Engineer: The site on this DUF2958 domain-containing protein from Spirochaetota mixes glutamates with aromatic rings and leucines. How does a nanobody cover the greasy parts while satisfying the charges beside them?

Target: MILLPLEIEEQIPLLYSTENYKPENVSVIIKYFYPCGSATWYVTEYSPADKLFFGFAELLRGEGELGYFSLAELSNFKDKYGIGIERDVNFSGCLLQVILNGKRP

Starting nanobody: QVQLVESGGGLVQPGGSLRLSCVASGFISDYHVMNWFRQAPGKEREFVAGVRLGFGLTYYADSVKGRFTVSRDDAKNTVYLQMNSLKPEDTGVYYCKRSIHLLGEDLWGQGTQVTVSS

Backbone model:
């Protein structure tokens, strides 16, 4: 699947552009997930120049954290069965603070 | 390689304060976030607070918002967690973590025990 369609890329705030907003005012635009496990990535910012996201990632249950991750890292991952990271096409967005408080829509 | 060392934990009465330190021995760049977590016995680790090191933007779980403050001292390569108005529910081992994502190597500290006992 295409992880970052152009129309979605155009909607993501540039890296650091949400810096002065409170988390309750910052929107999560994309959810990525690994279909064979619990790993999820919630995206709030993107740099087209660096192909780098900022957001909230939870690779292991209970270890979710704010951080940076690249489009290449998501695109290049394949498990031993050839299964990679997917974009949740049913994700309708949420505020970052919802994620920080422990919810995982 | 970056190493993280937490300190400042201890035993404190409800309503008391502690300041935790997380000292990094390696370099820190604008693309790093230092996150604080805690884990009570028998529970999963949970996010507490975080700071984006390039611009110093801070984030908090609602359970600690208004009571905990993250700050940094770039000259000392240190991130702090000031914990005020402590409650028994804040008891646990506190970890700092440098975030490097997607099956990459995450860097955790050793943890520091915080006990809030009435």
């Amino acid at each position: 699947m295409i992880l970052l369609p152009l129309e979605i890329e155009e909607q993501i705030p540039l890296l650091y552009s949400t810096e002065n907003y409170k988390p309750e005012n910052v929107s999560v635009i994309i959810k990525y997930f690994y279909p064979c496990g619990s790993a999820t990535w919630y995206v709030t910012e993107y740099s087209p120049a660096d192909k780098l996201f900022f957001g909230f990632a939870e690779l292991l249950r209970g270890e979710g954290e704010l951080g940076y991750f690249s489009l290449a890292e998501l695109s290049n991952f394949k498990d031993k069965y050839g299964i990679g990271i997917e974009r949740d096409v049913n994700f309708s967005g949420c505020l970052l603070q919802v994620i920080l408080n422990g919810k995982r829509p | 390689q970056v190493q993280l060392v937490e300190s400042g934990g201890g035993l404190v009465q409800p309503g008391g304060s502690l300041r935790l330190s997380c000292v990094a021995s390696g370099f820190i760049s604008d693309y790093h976030v230092m996150n604080w977590f805690r884990q009570a016995p028998g529970k999963e680790r949970e996010f507490v607070a975080g700071v984006r090191l390039g611009f110093g933007l801070t984030y908090y779980a609602d359970s600690v918002k208004g009571r905990f403050t993250v700050s940094r001292d770039d000259a000392k390569n240190t991130v702090y967690l000031q914990m005020n108005s402590l409650k028994p529910e804040d008891t646990g081992v506190y970890y700092c973590k440098r975030s490097i994502h997607l099956l990459g190597e995450d860097l955790w500290g050793q943890g520091t025990q915080v006990t809030v006992s009435s």

Analyst: That takes one side chain at a time. All structures and binding effects here are computed, not measured in a laboratory. Numbering is sequential along each chain rather than by an antibody scheme, and every change is to the binder. Each mutant is compared with the parent sequence, the best design up to that point.

Engineer: What does N35->L/L102->N do to binding?

Analyst: It is predicted to weaken binding greatly. Binder N35 hydrogen-bonds to the backbone of target L66, while binder L102 lies against target W41, E73 and L74. The mutant has no dependable pose. Swapping polar and greasy character could hurt at either position.

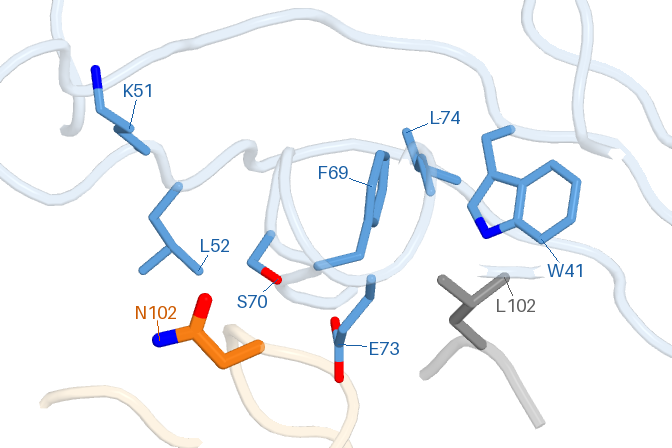
L102->N laid onto the parent's pose near target W41, E73 and L74, with the old side chain gray, the new one orange and target residues blue. Dashes in these pictures mark polar contacts in a single prediction; the text goes by what most predictions agree on, which may be fewer bonds.

Engineer: Would Y59->T/D106->S tighten or loosen the grip?

Analyst: Loosen it, by prediction, leaving the pose uncertain. Serine removes a negative charge near target E65, but threonine probably cannot replace the ring covering target P23, F54, L66, L96 and L100. The two effects cannot be separated.

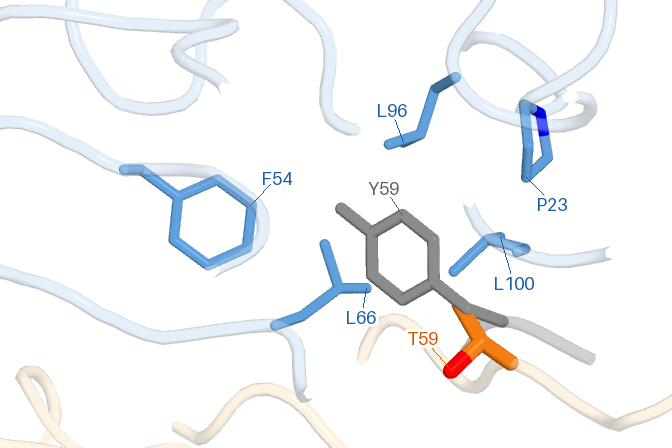
Y59->T with target P23, F54, L66, L96 and L100.

Engineer: What's R52->E likely to do?

Analyst: Likely diminish binding severely. Binder R52 forms a salt bridge with target E45, hydrogen-bonds to Y68 and leans on Y16 and F54. No reliable pose emerges with glutamate, which presumably sets acid against acid.

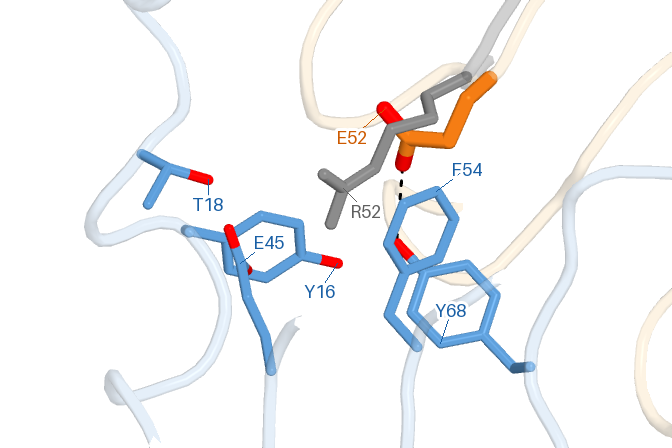
R52->E with target Y16, E45, F54 and Y68.

Engineer: Summarise the consequence of N35->L alone.

Analyst: Reduced predicted binding, with an unsettled pose. Leucine's side chain cannot hydrogen-bond to the target L66 backbone. The drop is smaller than for the double mutant, suggesting that L102->N carries its own cost there.

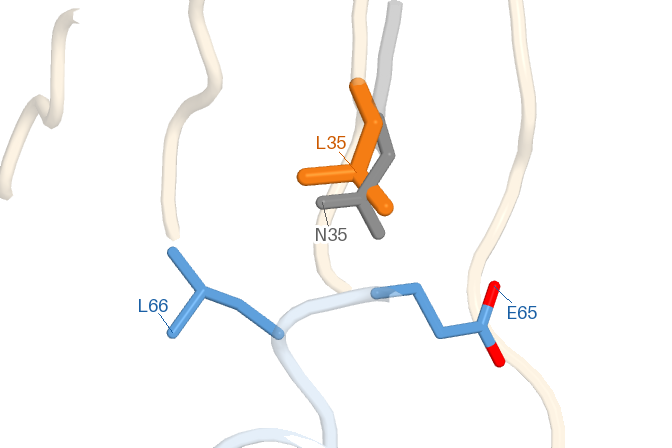
N35->L with target E65 and L66.

Engineer: Is the binder improved by Y31->S?

Analyst: It appears not; modelled binding worsens. This CDR1 tyrosine hydrogen-bonds to target D50 and rests against target L52 and Y68. The mutant's placement is unclear, but serine's hydroxyl probably lacks the reach.

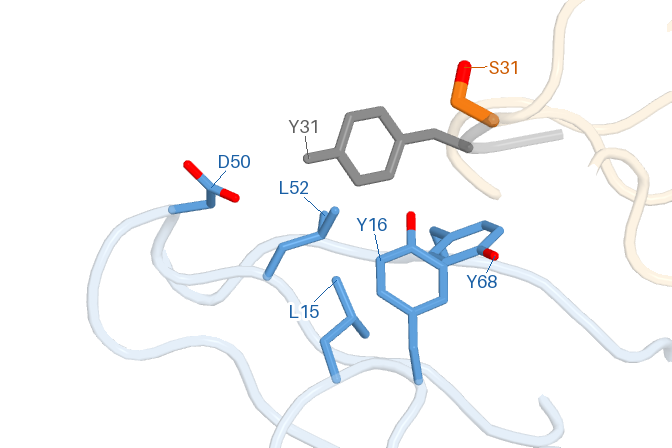
Y31->S with target D50, L52 and Y68.

Engineer: Does S99->N leave affinity intact?

Analyst: Yes, computed affinity is about the same. Serine only grazes target E65, L66 and G67. Asparagine settles against G67, and binder L103 picks up target W41, without evident benefit. The parent sequence stays.

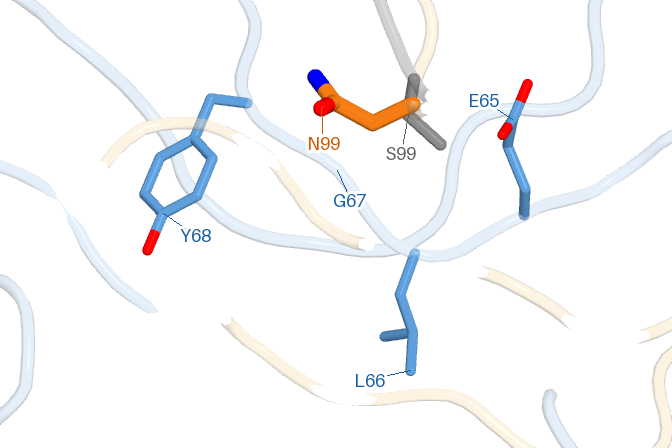
S99->N with target E65, L66 and G67.

Engineer: What does Y31->M do?

Analyst: It weakens predicted binding, again without a trustworthy pose. Methionine is greasy but offers neither a ring for target Y68 nor a hydroxyl for D50. Taken with serine, this suggests that the parent uses both features of tyrosine.

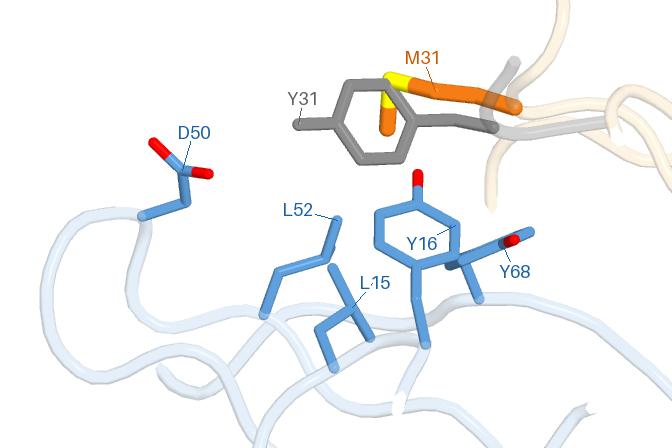
Y31->M with target D50, L52 and Y68.

Engineer: Would Y59->D/S99->Y tighten or loosen the grip?

Analyst: Loosen it drastically in the model, which finds no convincing pose. Aspartate would bring charge to the hydrophobic patch around target F54 and L96, and tyrosine might crowd target G67. Either could be responsible.

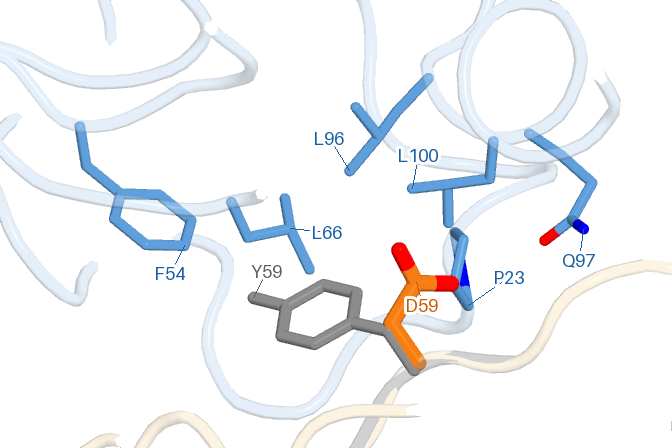
Y59->D laid onto the parent's pose near target F54, L66, L96 and L100.

Engineer: What's G54->K likely to do?

Analyst: Likely enhance binding greatly. This CDR2 glycine makes no steady contact, whereas lysine lies against target Y16. Its positive charge may also suit the acidic surface, though no salt bridge appears. Binder L102 loses target W41 and L74, yet this mutant becomes the parent sequence.

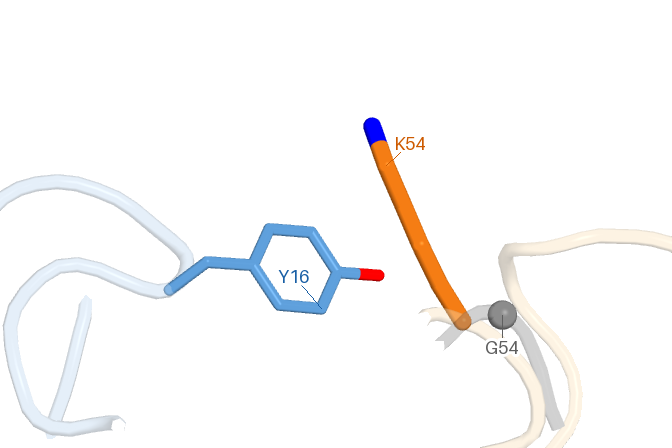
G54->K with target Y16.

Engineer: Summarise the consequence of K54->L.

Analyst: Sharply reduced predicted binding, so lysine stays. Leucine also touches target Y16, so the contacts don't explain the gap. Lysine's charge or flexibility may matter more than simply reaching the ring.

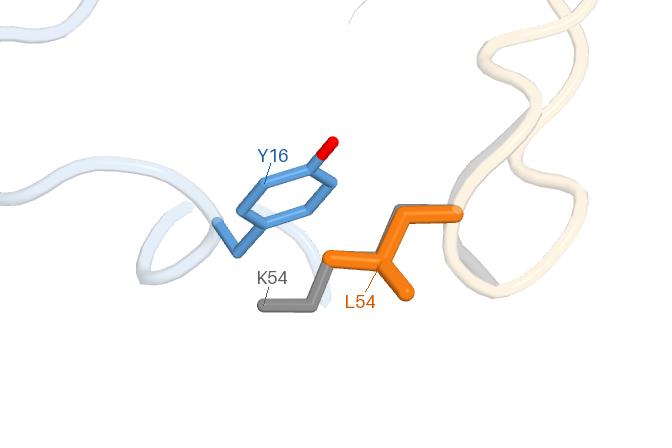
K54->L with target Y16.

Engineer: Is the binder improved by L103->W?

Analyst: It appears so; computed binding strengthens. This CDR3 leucine touches target W41, L59 and F77. Tryptophan keeps the latter two, and binder S99 loses a hydrogen bond to target E65. The broad ring may cover the hydrophobic patch better, although the contacts alone show no gain. It joins the parent sequence.

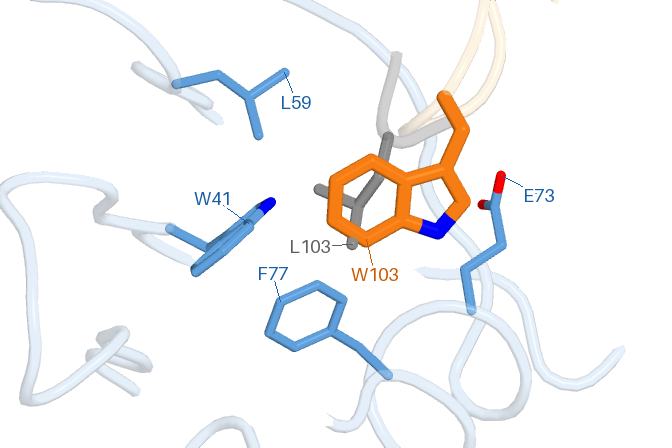
L103->W with target W41, L59 and F77.

Engineer: Does V33->Q leave affinity intact?

Analyst: No, predicted affinity drops steeply. Valine sits against target L66, G67 and Y68, and glutamine loses Y68. Binder K97 gains contact with target E65, but binder N35 loses its packing and binder W108 its hydrogen bond to target E63. A longer, polar side chain seems to disturb a close fit.

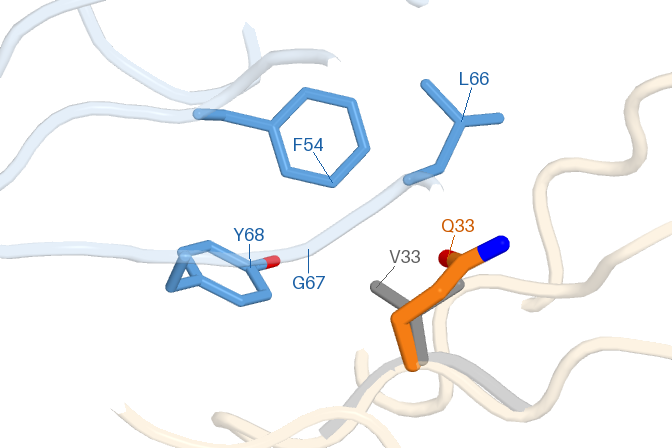
V33->Q with target L66, G67 and Y68.

Engineer: What does N35->R do?

Analyst: It is expected to weaken binding greatly, and the pose becomes unreliable. Arginine might seem a natural partner for target E65, but it is probably too long to reproduce asparagine's hydrogen bond to the L66 backbone.

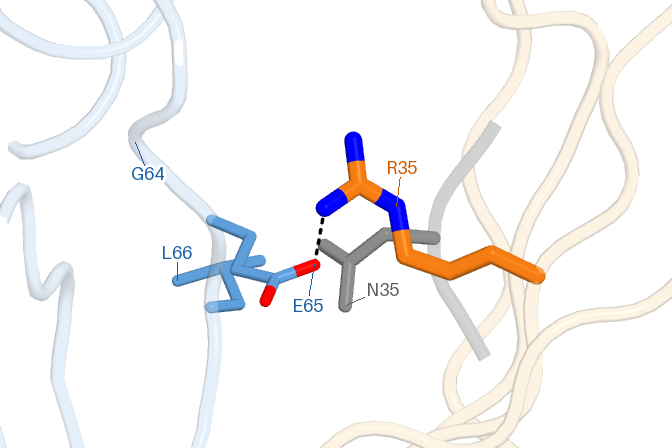
N35->R with target E65 and L66.

Engineer: Would F55->L tighten or loosen the grip?

Analyst: Neither, likely. Both side chains touch target Y16, and binder L102 regains target L74. The aromatic ring looks dispensable, but the parent sequence is unchanged.

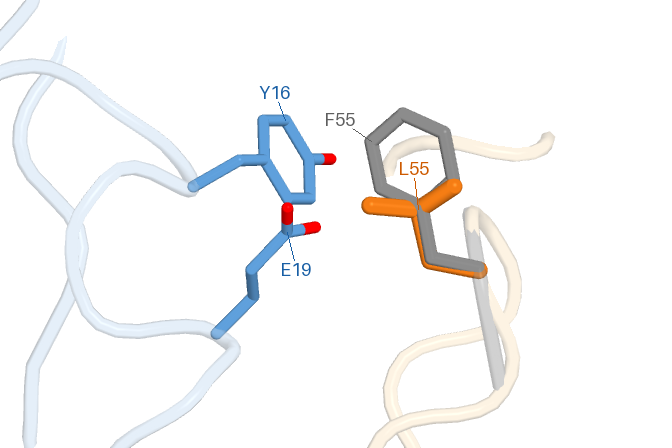
F55->L with target Y16 and E19.

Engineer: What's F55->T/L57->S likely to do?

Analyst: Likely enhance binding. Phenylalanine touches target Y16, and leucine only brushes it. Threonine keeps that contact, and both new residues hydrogen-bond to target E19. Binder R52 gains a salt bridge to E19 too, while binder Y31 loses its bond to target D50. Small hydroxyl side chains plausibly suit the carboxylate, though neither earns the credit alone. Both enter the parent sequence.

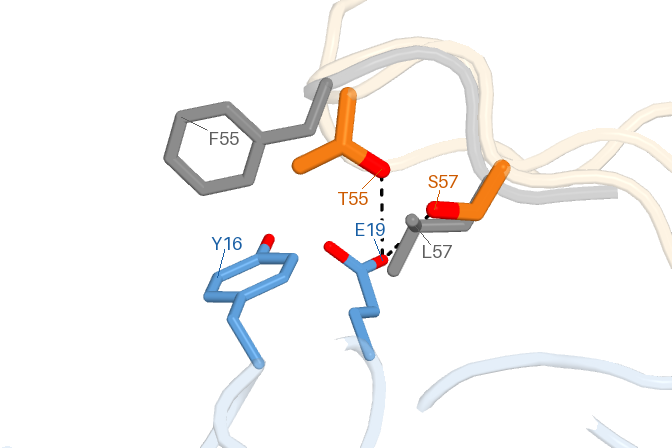
F55->T/L57->S with target Y16 and E19.

Engineer: Summarise the consequence of R52->I.

Analyst: Greatly reduced binding in the prediction. Isoleucine keeps contact with target F54 but gives up Y16, the salt bridges to E19 and E45, and the hydrogen bond to Y68. Binder T55 and S57 also lose their bonds to the E19 side chain, so arginine seems to organise its neighbours.

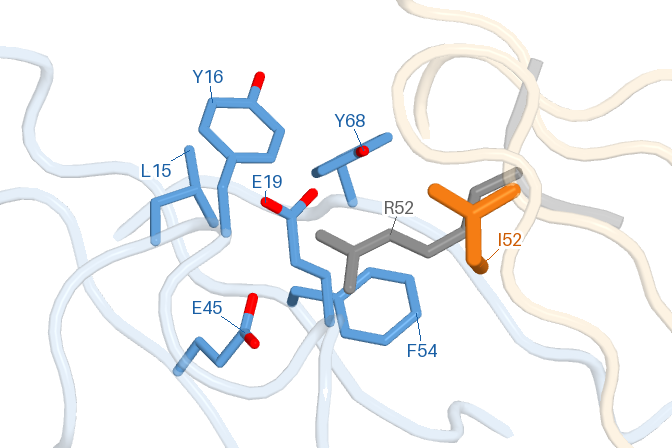
R52->I with target Y16, E19, E45, F54 and Y68.

Engineer: Is the binder improved by R52->G/S57->N?

Analyst: It appears not; predicted binding is far worse, with no clear pose. Glycine removes arginine's salt bridges, and asparagine replaces a hydroxyl bonded to target E19. Losing arginine could be enough, judging by its other replacements, but asparagine's share is unknown.

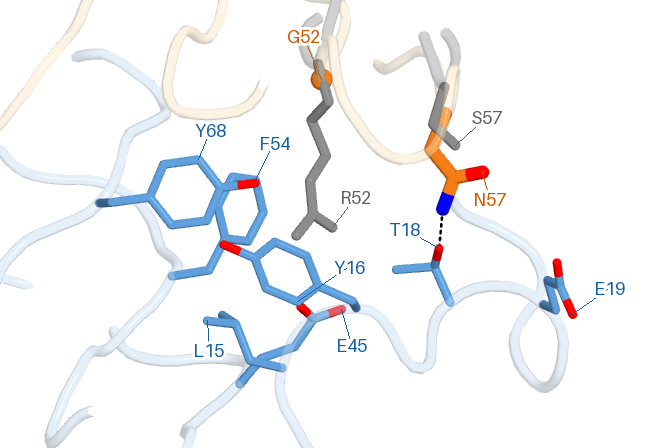
R52->G/S57->N with target Y16, E19, E45 and Y68.

Engineer: Does L102->H leave affinity intact?

Analyst: No, computed affinity falls sharply and the pose is in doubt. Binder L102 lies against target E73 and hydrogen-bonds to it through the binder backbone. Histidine could in principle keep that bond, so the contacts give no clear explanation. Leucine may help shape CDR3.

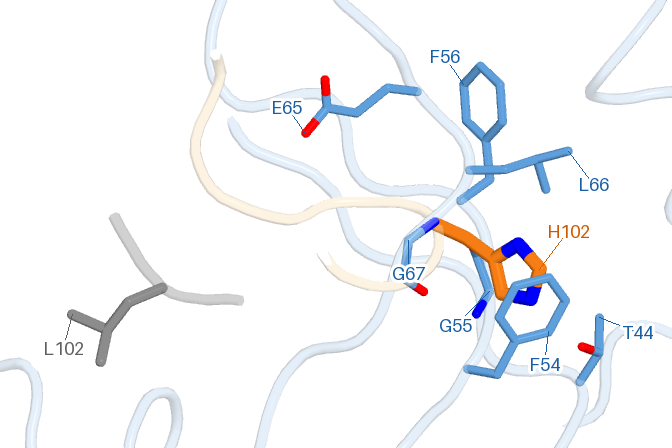
L102->H laid onto the parent's pose, with target F54, F56, E65 and L66.

Engineer: Which design comes out best overall?

Analyst: The one carrying G54->K/F55->T/L57->S/L103->W. It is predicted to bind far better than the start, and its modelled interface is well defined.

Final sequence: QVQLVESGGGLVQPGGSLRLSCVASGFISDYHVMNWFRQAPGKEREFVAGVRLKTGSTYYADSVKGRFTVSRDDAKNTVYLQMNSLKPEDTGVYYCKRSIHLWGEDLWGQGTQVTVSS

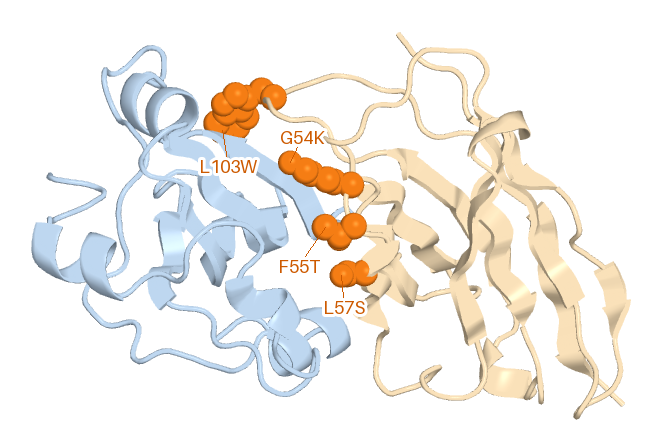
The final complex, with the target pale blue, the binder pale orange and the changed side chains as orange spheres.

Engineer: So what does this target want from a binder?

Analyst: The predictions favor a positive, hydrogen-bonding CDR2: binder R52 between target E19 and E45, K54 against target Y16, and the small hydroxyls of T55 and S57 together at E19. Along the target strand from E65 to Y68, they favor compact binder V33, and N35 for its bond to the backbone.

On the hydrophobic patches they favor large rings: binder W103, which ends up against target W41 and F77, and probably binder Y59 over target F54, L66, L96 and L100, though Y59 is only changed in double mutants. Binder L102 is best kept, as is Y31, although its contacts fade from the final model. The binder framework also contributes, untested, including F47 against target F56 and salt bridges from E44 to target R61 and from K65 to target E24.

The predictions argue against removing or reversing the charge at binder position 52, leucine at 54, glutamine at 33, greasy or long side chains at 35, and polar replacements at 102.